# A helical minibinder on the strands of an FMN-binding protein

The target is a pyridoxamine 5'-phosphate oxidase-related FMN-binding protein from Thermomonospora: MPSSLTVPDRFPAAADAPRRRIQRLRSAESLRLAGTSPLGRLVFNLYGVPTIRPVNHIVEGEDIIFRTHGDSAVVEALGTGEMLVAYEVDHFDLDARLGWSVVINGTARRVLDVREAARYLALTDPWLDNGRDKNYVIRIRPKLVFGFQVVPDEE

The starting design is a 65-residue minibinder: MSDDDFSSISPESIAIAIAFLKEFLRDNPDLDPDERAFFREFIDFLEKLLSAIIRFRREARRLLQ

This is the structural model for those sequences.
């Protein structure tokens, strides 16, 4: 990779800086953390081309739920079926040099059951008032969940 | 979020995640092999994602000119 995207040279640890450790996250903790940050990056295949879109989501149960427009690239790729997707959510505090990253591999499908869709729409009500045209509810059911967290090392 | 909002997705957090993982692996040569494999696969995914975001941002900028 070009060096312009390398981070370590821009954030060198001072000799007396607090030590940090990385820990692998269990699936449940990864999903909990993903639920604390509403913006993720959805990766899917649109007509044979790898495609990435930002998505605002919630975590409900073990599933990732988001809303989108009927004419979105996500809906176009999904059609009436189910598709394999990857989903990445992260949060890093550059000053504290702490954070986490979660990657989910799973399947995406539009929620077609009226009662189920209504329940998910209700769970996202705070910004639904402004998003009448985002009435397509998409659910990602995780198959594999990967996560890590950078935490302070309690000397 | 529209299709052209892709440029608002910062690749820097992904680059930061990769850097933390690589530093961690470098600083922990005695890491359990299963754990090392896990983090190496995580790095592989993030590097592919980063490359894809950069490619899409370059292509989007090109089409707007």
């Amino acid at each position: 990779m070009p060096s312009s995207l390398t981070v370590p040279d821009r954030f060198p640890a001072a000799a007396d800086a607090p030590r940090r450790r990385i820990q692998r996250l269990r699936s449940a903790e990864s999903l909990r953390l993903a639920g604390t940050s509403p913006l993720g990056r959805l990766v899917f295949n649109l007509y044979g081309v790898p495609t990435i879109r930002p998505v605002n989501h919630i975590v409900e149960g073990e599933d990732i739920i988001f809303r989108t427009h009927g004419d979105s690239a996500v809906v176009e790729a999904l059609g009436t079926g189910e598709m394999l997707v990857a989903y990445e959510v992260d949060h890093f505090d550059l000053d504290a040099r702490l954070g986490w990253s979660v990657v989910i591999n799973g399947t995406a499908r539009r929620v077609l059951d009226v009662r189920e869709a209504a329940r998910y729409l209700a769970l996202t009500d705070p910004w639904l008032d402004n998003g009448r045209d985002k009435n397509y509810v998409i659910r990602i059911r995780p198959k594999l969940v990967f996560g890590f967290q950078v935490v302070p090392d309690e000397e | 979020m529209s299709d052209d909002d892709f440029s608002s997705i910062s690749p820097e957090s992904i680059a930061i995640a990769i850097a933390f993982l690589k530093e961690f692996l470098r600083d922990n040569p005695d890491l359990d092999p299963d754990e090392r494999a896990f983090f190496r696969e995580f790095i592989d995914f993030l590097e592919k994602l980063l490359s894809a975001i950069i490619r899409f941002r370059r292509e989007a900028r090109r089409l707007l000119q």

The site is built mostly from the target's β-strands. Nonpolar residues such as Ile22, Ile52, Phe92, Val103, Phe146 and Phe148 lie among charged ones, including Arg24, Arg41, Glu88 and Asp90. The binder covers this surface mainly with helices 2 and 3.

Each step mutates the working design, the best one so far, and is judged against it. All structures and outcomes here are model predictions, untested by experiment.

## Helix 3 and its neighbors

What happens with F24L/E35A, in helices 2 and 3? Predicted affinity decreases sharply. The binder's Phe24 rests against the target's Ile22, and its Glu35 forms a salt bridge with the target's Arg24. The variant shrinks the first side chain and removes the charge of the second, and it has no reliable bound pose. Either loss could be responsible.

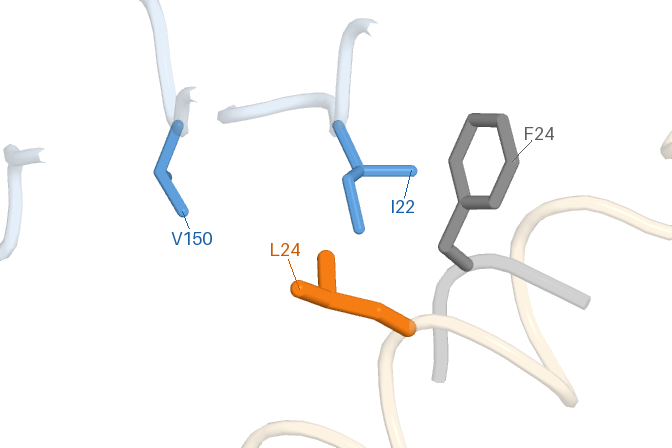
F24L beside the target's Ile22 and Val150, with the old side chain in gray, the new one in orange and target residues in blue. Each close-up shows one of several predicted models, with close polar atoms joined by dashes; only those that persist from model to model count as bonds in the text.

How does I9G/L49K fare? The pair is expected to hurt badly, and the model cannot place the variant with confidence. Ile9, in the binder's loop before helix 2, lies against the target's Arg41, Arg53 and Pro54, contacts that glycine has no side chain to make. The binder's Leu49 touches the target's Glu88. A lysine might seem a natural partner for that acid, but its own effect is hidden in the pair.

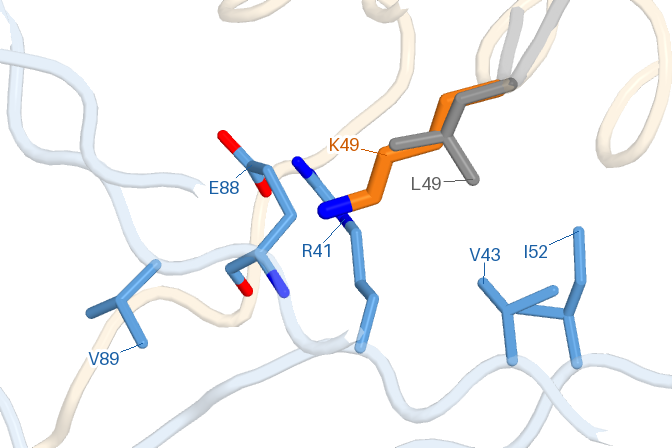
L49K, laid onto the earlier design's pose, with the target's Arg41, Val43, Ile52 and Glu88.

What about F42T, midway along helix 3? Predicted affinity drops steeply, with no dependable pose. The binder's Phe42 covers the target's Ser101, Val103, Phe146, Gly147 and Phe148. Threonine is probably too short and polar to fill this largely nonpolar patch.

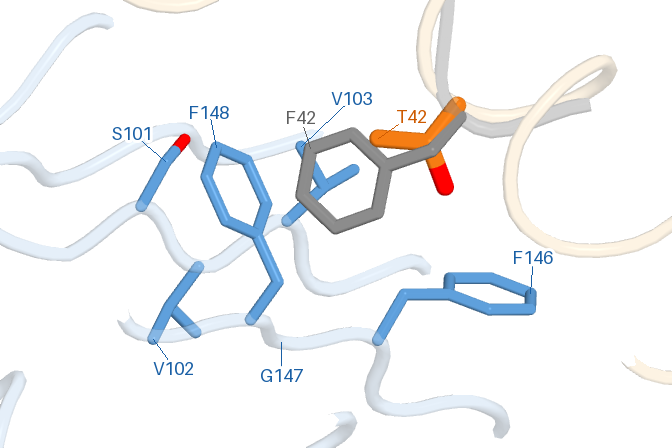
F42T, overlaid on the earlier pose, among the target's Ser101, Val103, Phe146 and Phe148.

And F38G, one turn earlier? A large decrease in affinity is predicted, and the binding mode becomes uncertain. The binder's Phe38 lies against the target's Arg24 and Phe146, partners well suited to a flat ring. Glycine gives up that packing and may also loosen the helix.

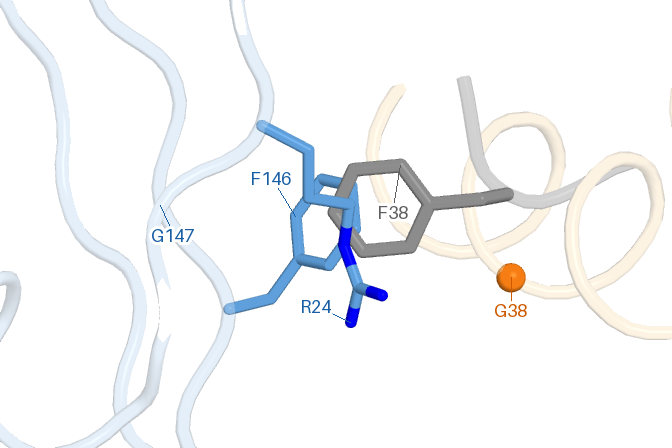
F38G near the target's Arg24, Phe146 and Gly147.

What does F56W do farther along helix 3? Predicted affinity increases, and the variant becomes the working design. Where the binder's Phe56 touches the target's Ile52, Trp56 meets the target's Arg53. The larger ring may offer more surface to this edge of the site, and tryptophan often packs well against arginine.

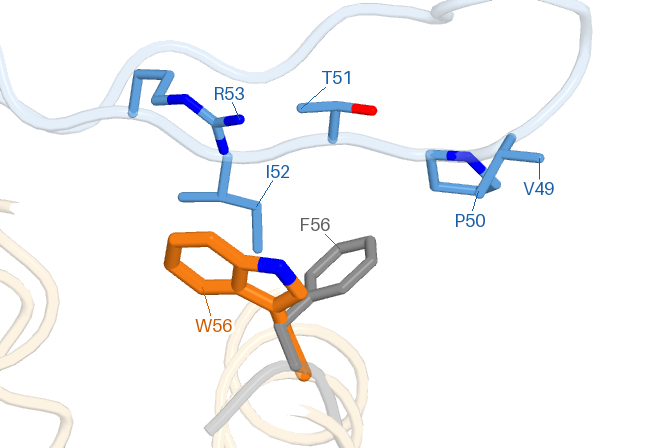
F56W alongside the target's Pro50, Ile52 and Arg53.

## Helix 2, the Arg24 patch and the N-terminus

How does the design respond to A17I, in helix 2? The mutation is expected to hurt severely, and no convincing complex emerges. The binder's Ala17 sits against the target's Phe92 and Phe148. A methyl group lets the helix come close to those rings, and branched isoleucine probably crowds them.

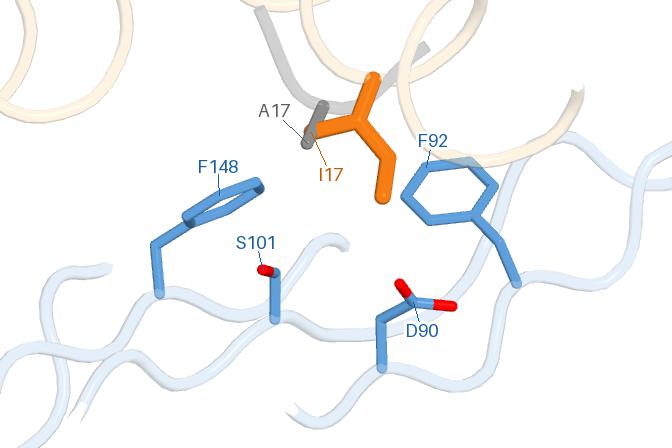
A17I with the target's Asp90, Phe92, Ser101 and Phe148.

What comes of F24L/F38A? Predicted affinity falls a long way, leaving no trustworthy pose. The binder loses the ring that meets the target's Ile22 and the one that meets its Arg24 and Phe146. Given the F38G result, position 38 could explain this alone, so the cost of F24L remains unknown.

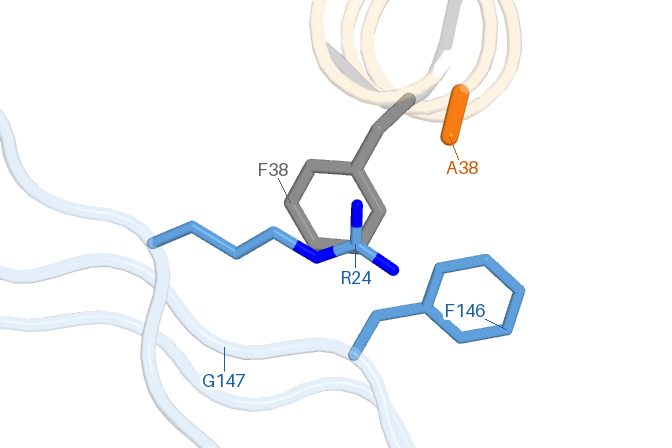
F38A, placed on the earlier design's pose, by the target's Arg24 and Phe146.

What is the effect of D5E/E35D, in helices 1 and 3? Predicted affinity is essentially unchanged, and the pair is not kept. The binder's Asp5 only grazes the target's Pro54, and Glu5 finds no lasting partner. Asp35 preserves the salt bridge to the target's Arg24 and also packs against it, so either acid appears able to reach.

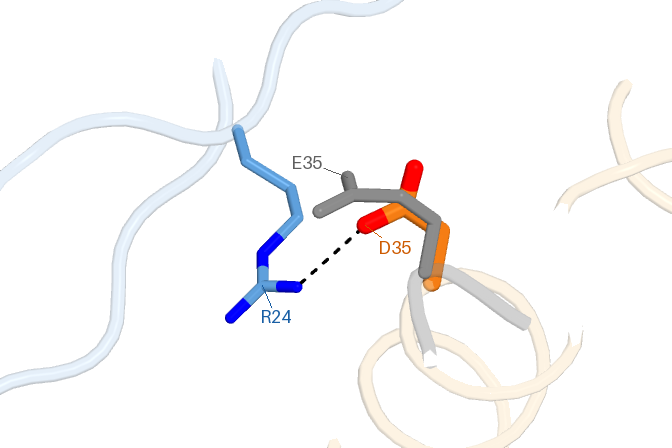
E35D next to the target's Arg24.

And D4E, in helix 1? The prediction stays about level, so the working design stands. Neither aspartate nor glutamate at binder position 4 holds a contact with the target, and the charge is the same.

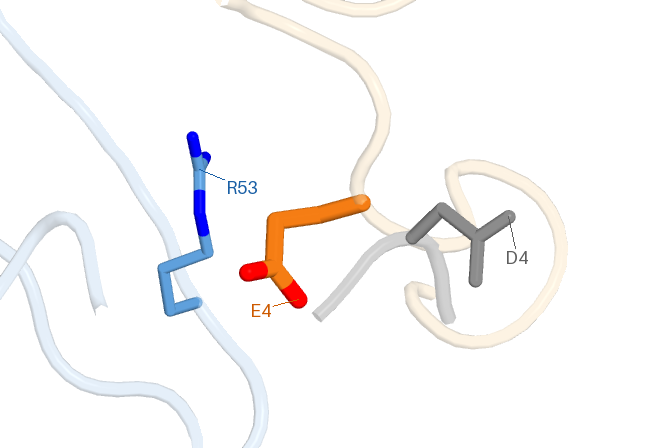
D4E with the target's Arg53.

Where does D3L/F20D lead? Predicted affinity decreases greatly, and the pose is no longer reliable. In the working design, Asp3 touches the target's Ser72, while Phe20 lies against the target's Arg20, Phe92, Arg97 and Val150. Even with arginines nearby, a short acid is unlikely to replace that broad packing. F20D is the likelier cause, though neither mutation is tried alone.

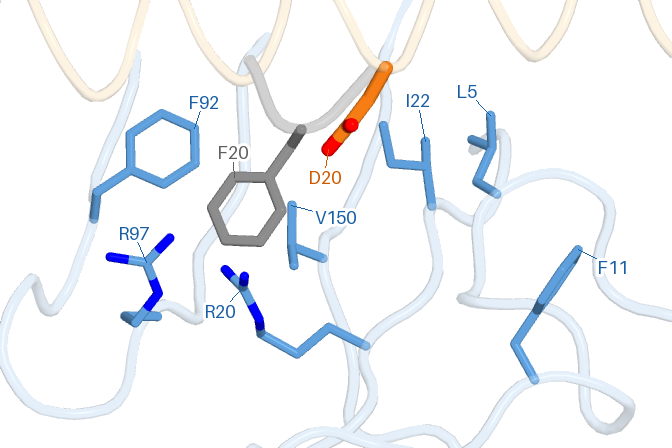
F20D amid the target's Arg20, Phe92, Arg97 and Val150.

## The middle of the sheet

What happens with D5E/F42M? The pair is expected to help and joins the working design. The binder's Glu5 again sits free of the target. Met42 keeps the old ring's contacts with the target's Ser101, Phe146, Gly147 and Phe148, while trading Val103 for Val102. Elsewhere, the binder's Phe20 gains the target's Phe148, its Glu41 gains Phe146 and its Leu46 gains Val103.

A flexible, nonpolar methionine may fill the patch while letting its neighbors settle closer. The contacts point toward F42M, although it is not tested separately.

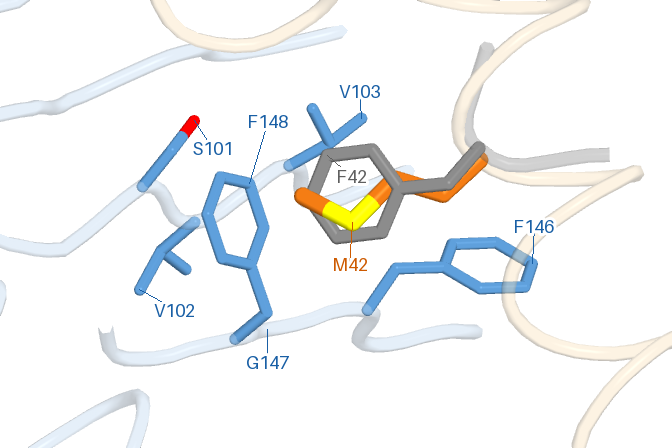
F42M over the target's Ser101, Val102, Val103, Phe146 and Phe148.

How about F38D/F45H, both in helix 3? A steep loss of affinity is predicted, with no well-defined complex. The binder's Phe38 packs against the target's Arg24 and Phe146, and its Phe45 against the target's Ala86 and Val103. Both replacements are more polar and probably cover these surfaces poorly. Any attraction between the new aspartate and the target's Arg24 fails to rescue the pair.

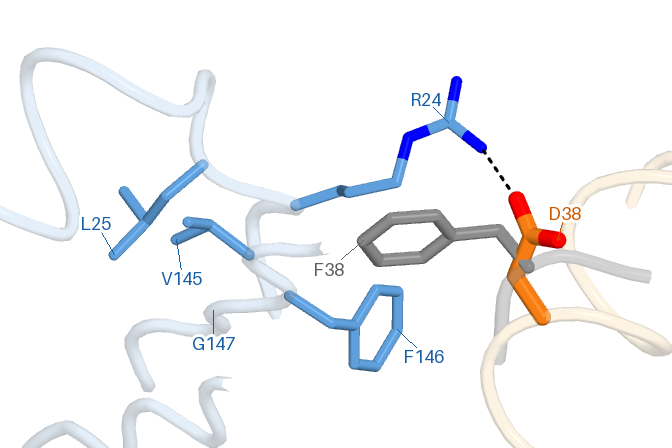
F38D beside the target's Arg24, Leu25 and Phe146.

What does E35D/L49M bring? Predicted affinity increases, and both mutations carry forward. The binder's Asp35 retains the salt bridge to the target's Arg24, though not the packing Glu35 has by now. Where Leu49 meets only the target's Glu88, Met49 also reaches Val43, Ala86 and Tyr87. The binder's Ile14 picks up the target's Glu88, Met42 picks up Val103, and Phe45 gains Phe146 while losing Ala86.

Methionine's longer reach is a plausible explanation, especially as E35D belonged to a neutral pair earlier, but the gain belongs to the two together.

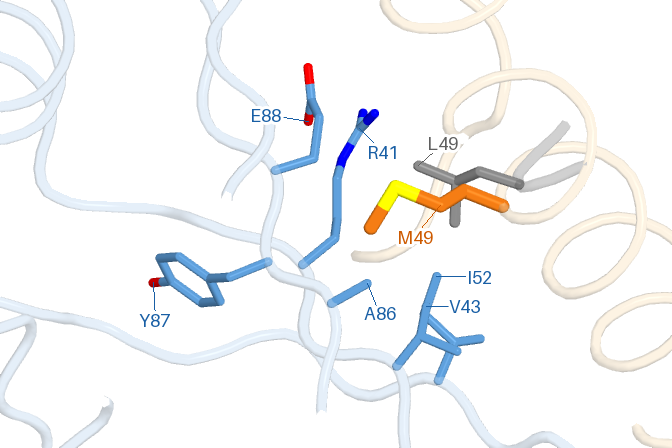
L49M with the target's Val43, Ala86, Tyr87 and Glu88.

What follows from S13H/M42E? The combination is expected to hurt heavily, and its placement is uncertain. The binder's Ser13 hydrogen-bonds to the target's Arg41 and Asp90, an arrangement a bulkier histidine may not reproduce. Glutamate at binder position 42 would bring a charge onto the target's Val103, Phe146 and Phe148, where shedding water is costly. Either change could account for the result.

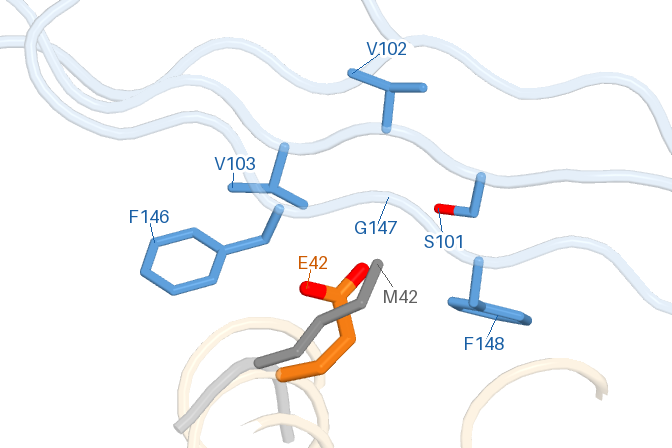
M42E facing the target's Ser101, Val103, Phe146 and Phe148.

## Around the target's Arg24 and Phe146

What does D35V/F38R do? Predicted affinity decreases dramatically, with no credible pose. Valine cannot form the salt bridge that the binder's Asp35 makes with the target's Arg24. Arginine in place of the binder's Phe38 would put a positive charge beside that same residue and remove the ring from the target's Phe146. An attraction may thus become a repulsion.

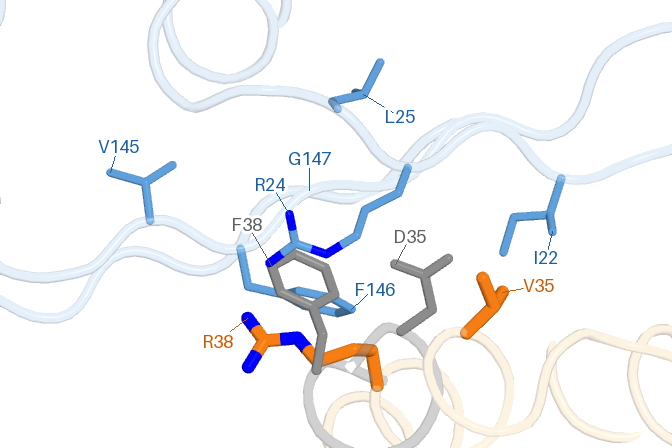
F38R and D35V near the target's Ile22, Arg24 and Phe146.

And F38M by itself? It is expected to hurt a great deal, again leaving the pose unresolved. Methionine is sizable and nonpolar, so those qualities alone seem insufficient against the target's Arg24 and Phe146. Every replacement tried at binder position 38 lacks an aromatic ring, which suggests that the flat face matters.

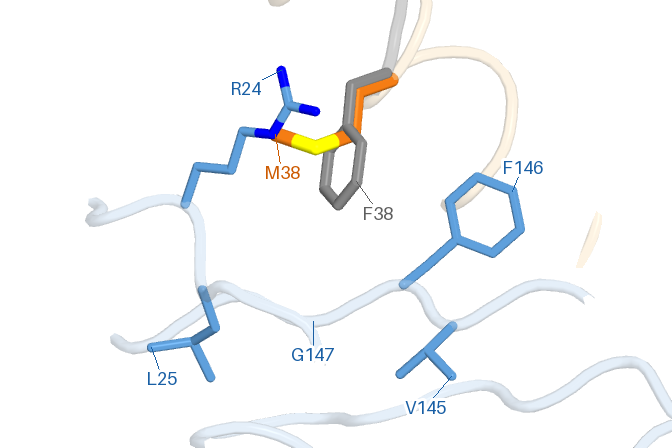
F38M, superposed on the earlier pose, with the target's Arg24 and Phe146.

How does M42W/F45S turn out? Predicted affinity plunges, and the model finds no firm placement. The binder's Met42 fits across the target's Ser101 to Val103 and Phe146 to Phe148, where tryptophan may be too bulky. Serine, meanwhile, would give up the packing of the binder's Phe45 on the target's Val103, Asn105 and Phe146. Crowding and lost contact cannot be told apart here.

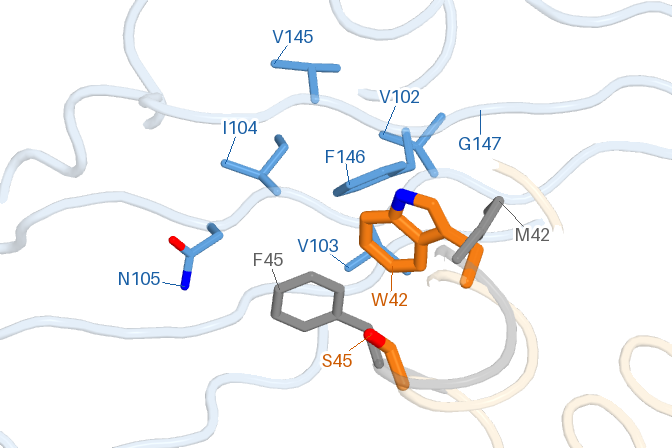
M42W and F45S, set on the earlier design's pose, with the target's Val103, Asn105 and Phe146.

## Helices 1 and 2

What does D4E do in the current working design? Predicted affinity holds roughly steady, and the mutation is left out. As before, neither acid at binder position 4 settles against the target.

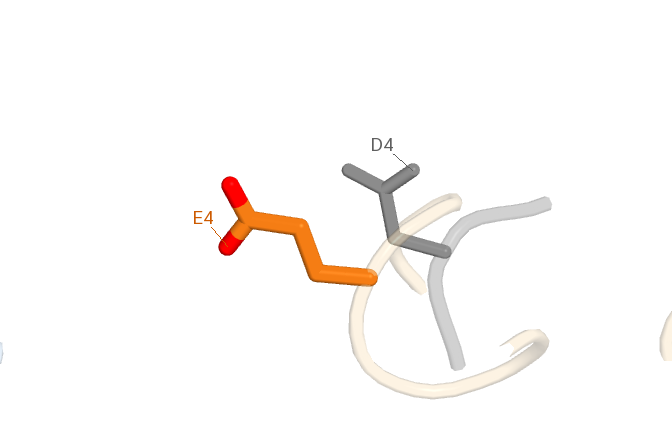
D4E, with no target residue close enough to be drawn.

And A17I in this background? Predicted affinity decreases sharply, though this time there is a pose to inspect. The binder's Ile17 keeps the target's Phe148 but exchanges Phe92 for Asp90 and Ser101. The binder's Ser13 loses its hydrogen bond to the target's Asp90, and its Ile16 leaves Phe92.

New contacts, from the binder's Phe24 and Leu31 to the target's Leu5 and from its Phe38 to Gly147, do not compensate. The extra bulk appears to push helix 2 out of position.

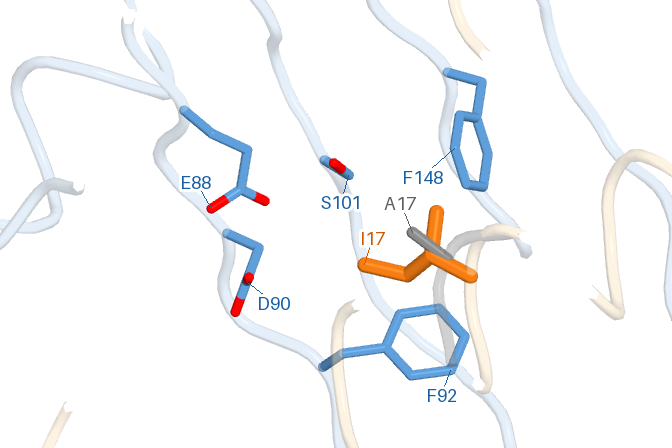
A17I among the target's Asp90, Phe92, Ser101 and Phe148.

## What the target wants

The best design carries D5E/E35D/F42M/L49M/F56W. Its predicted affinity is far higher than that of the start, and its interface is modelled with confidence: MSDDEFSSISPESIAIAIAFLKEFLRDNPDLDPDDRAFFREMIDFLEKMLSAIIRWRREARRLLQ

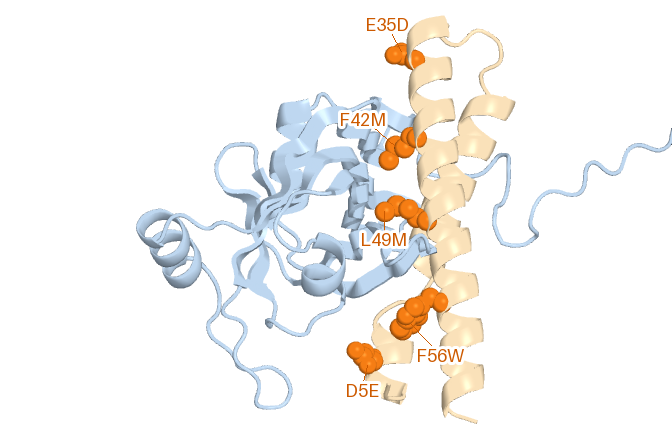
The whole final complex, with the target in pale blue, the binder in pale orange and the side chains that differ from the start as orange spheres.

The predictions favor nonpolar side chains matched to each patch in size and shape. Single mutations give the clearest advice. Binder position 17 should stay small against the target's Phe92 and Phe148, and position 38 should keep its phenylalanine against Arg24 and Phe146. Position 42 needs a substantial nonpolar side chain over the strands carrying the target's Val103 and Phe148. Tryptophan is preferred to phenylalanine at position 56, although its final partner is the target's Ile52, so the Arg53 contact may not be the reason.

Paired mutations give softer support to methionine at binder positions 42 and 49, and to keeping Ile9, Phe20, Phe24 and Phe45 for packing. They also favor retaining the binder's Ser13 for hydrogen bonds to the target's Arg41 and Asp90, and an acid at position 35 for its Arg24. Swapping one acid for another at binder positions 4 and 5 appears to matter little.

The changes to avoid, by these predictions, are added bulk at binder position 17, loss of the ring at 38, and short or charged side chains where the binder covers the target's nonpolar strands.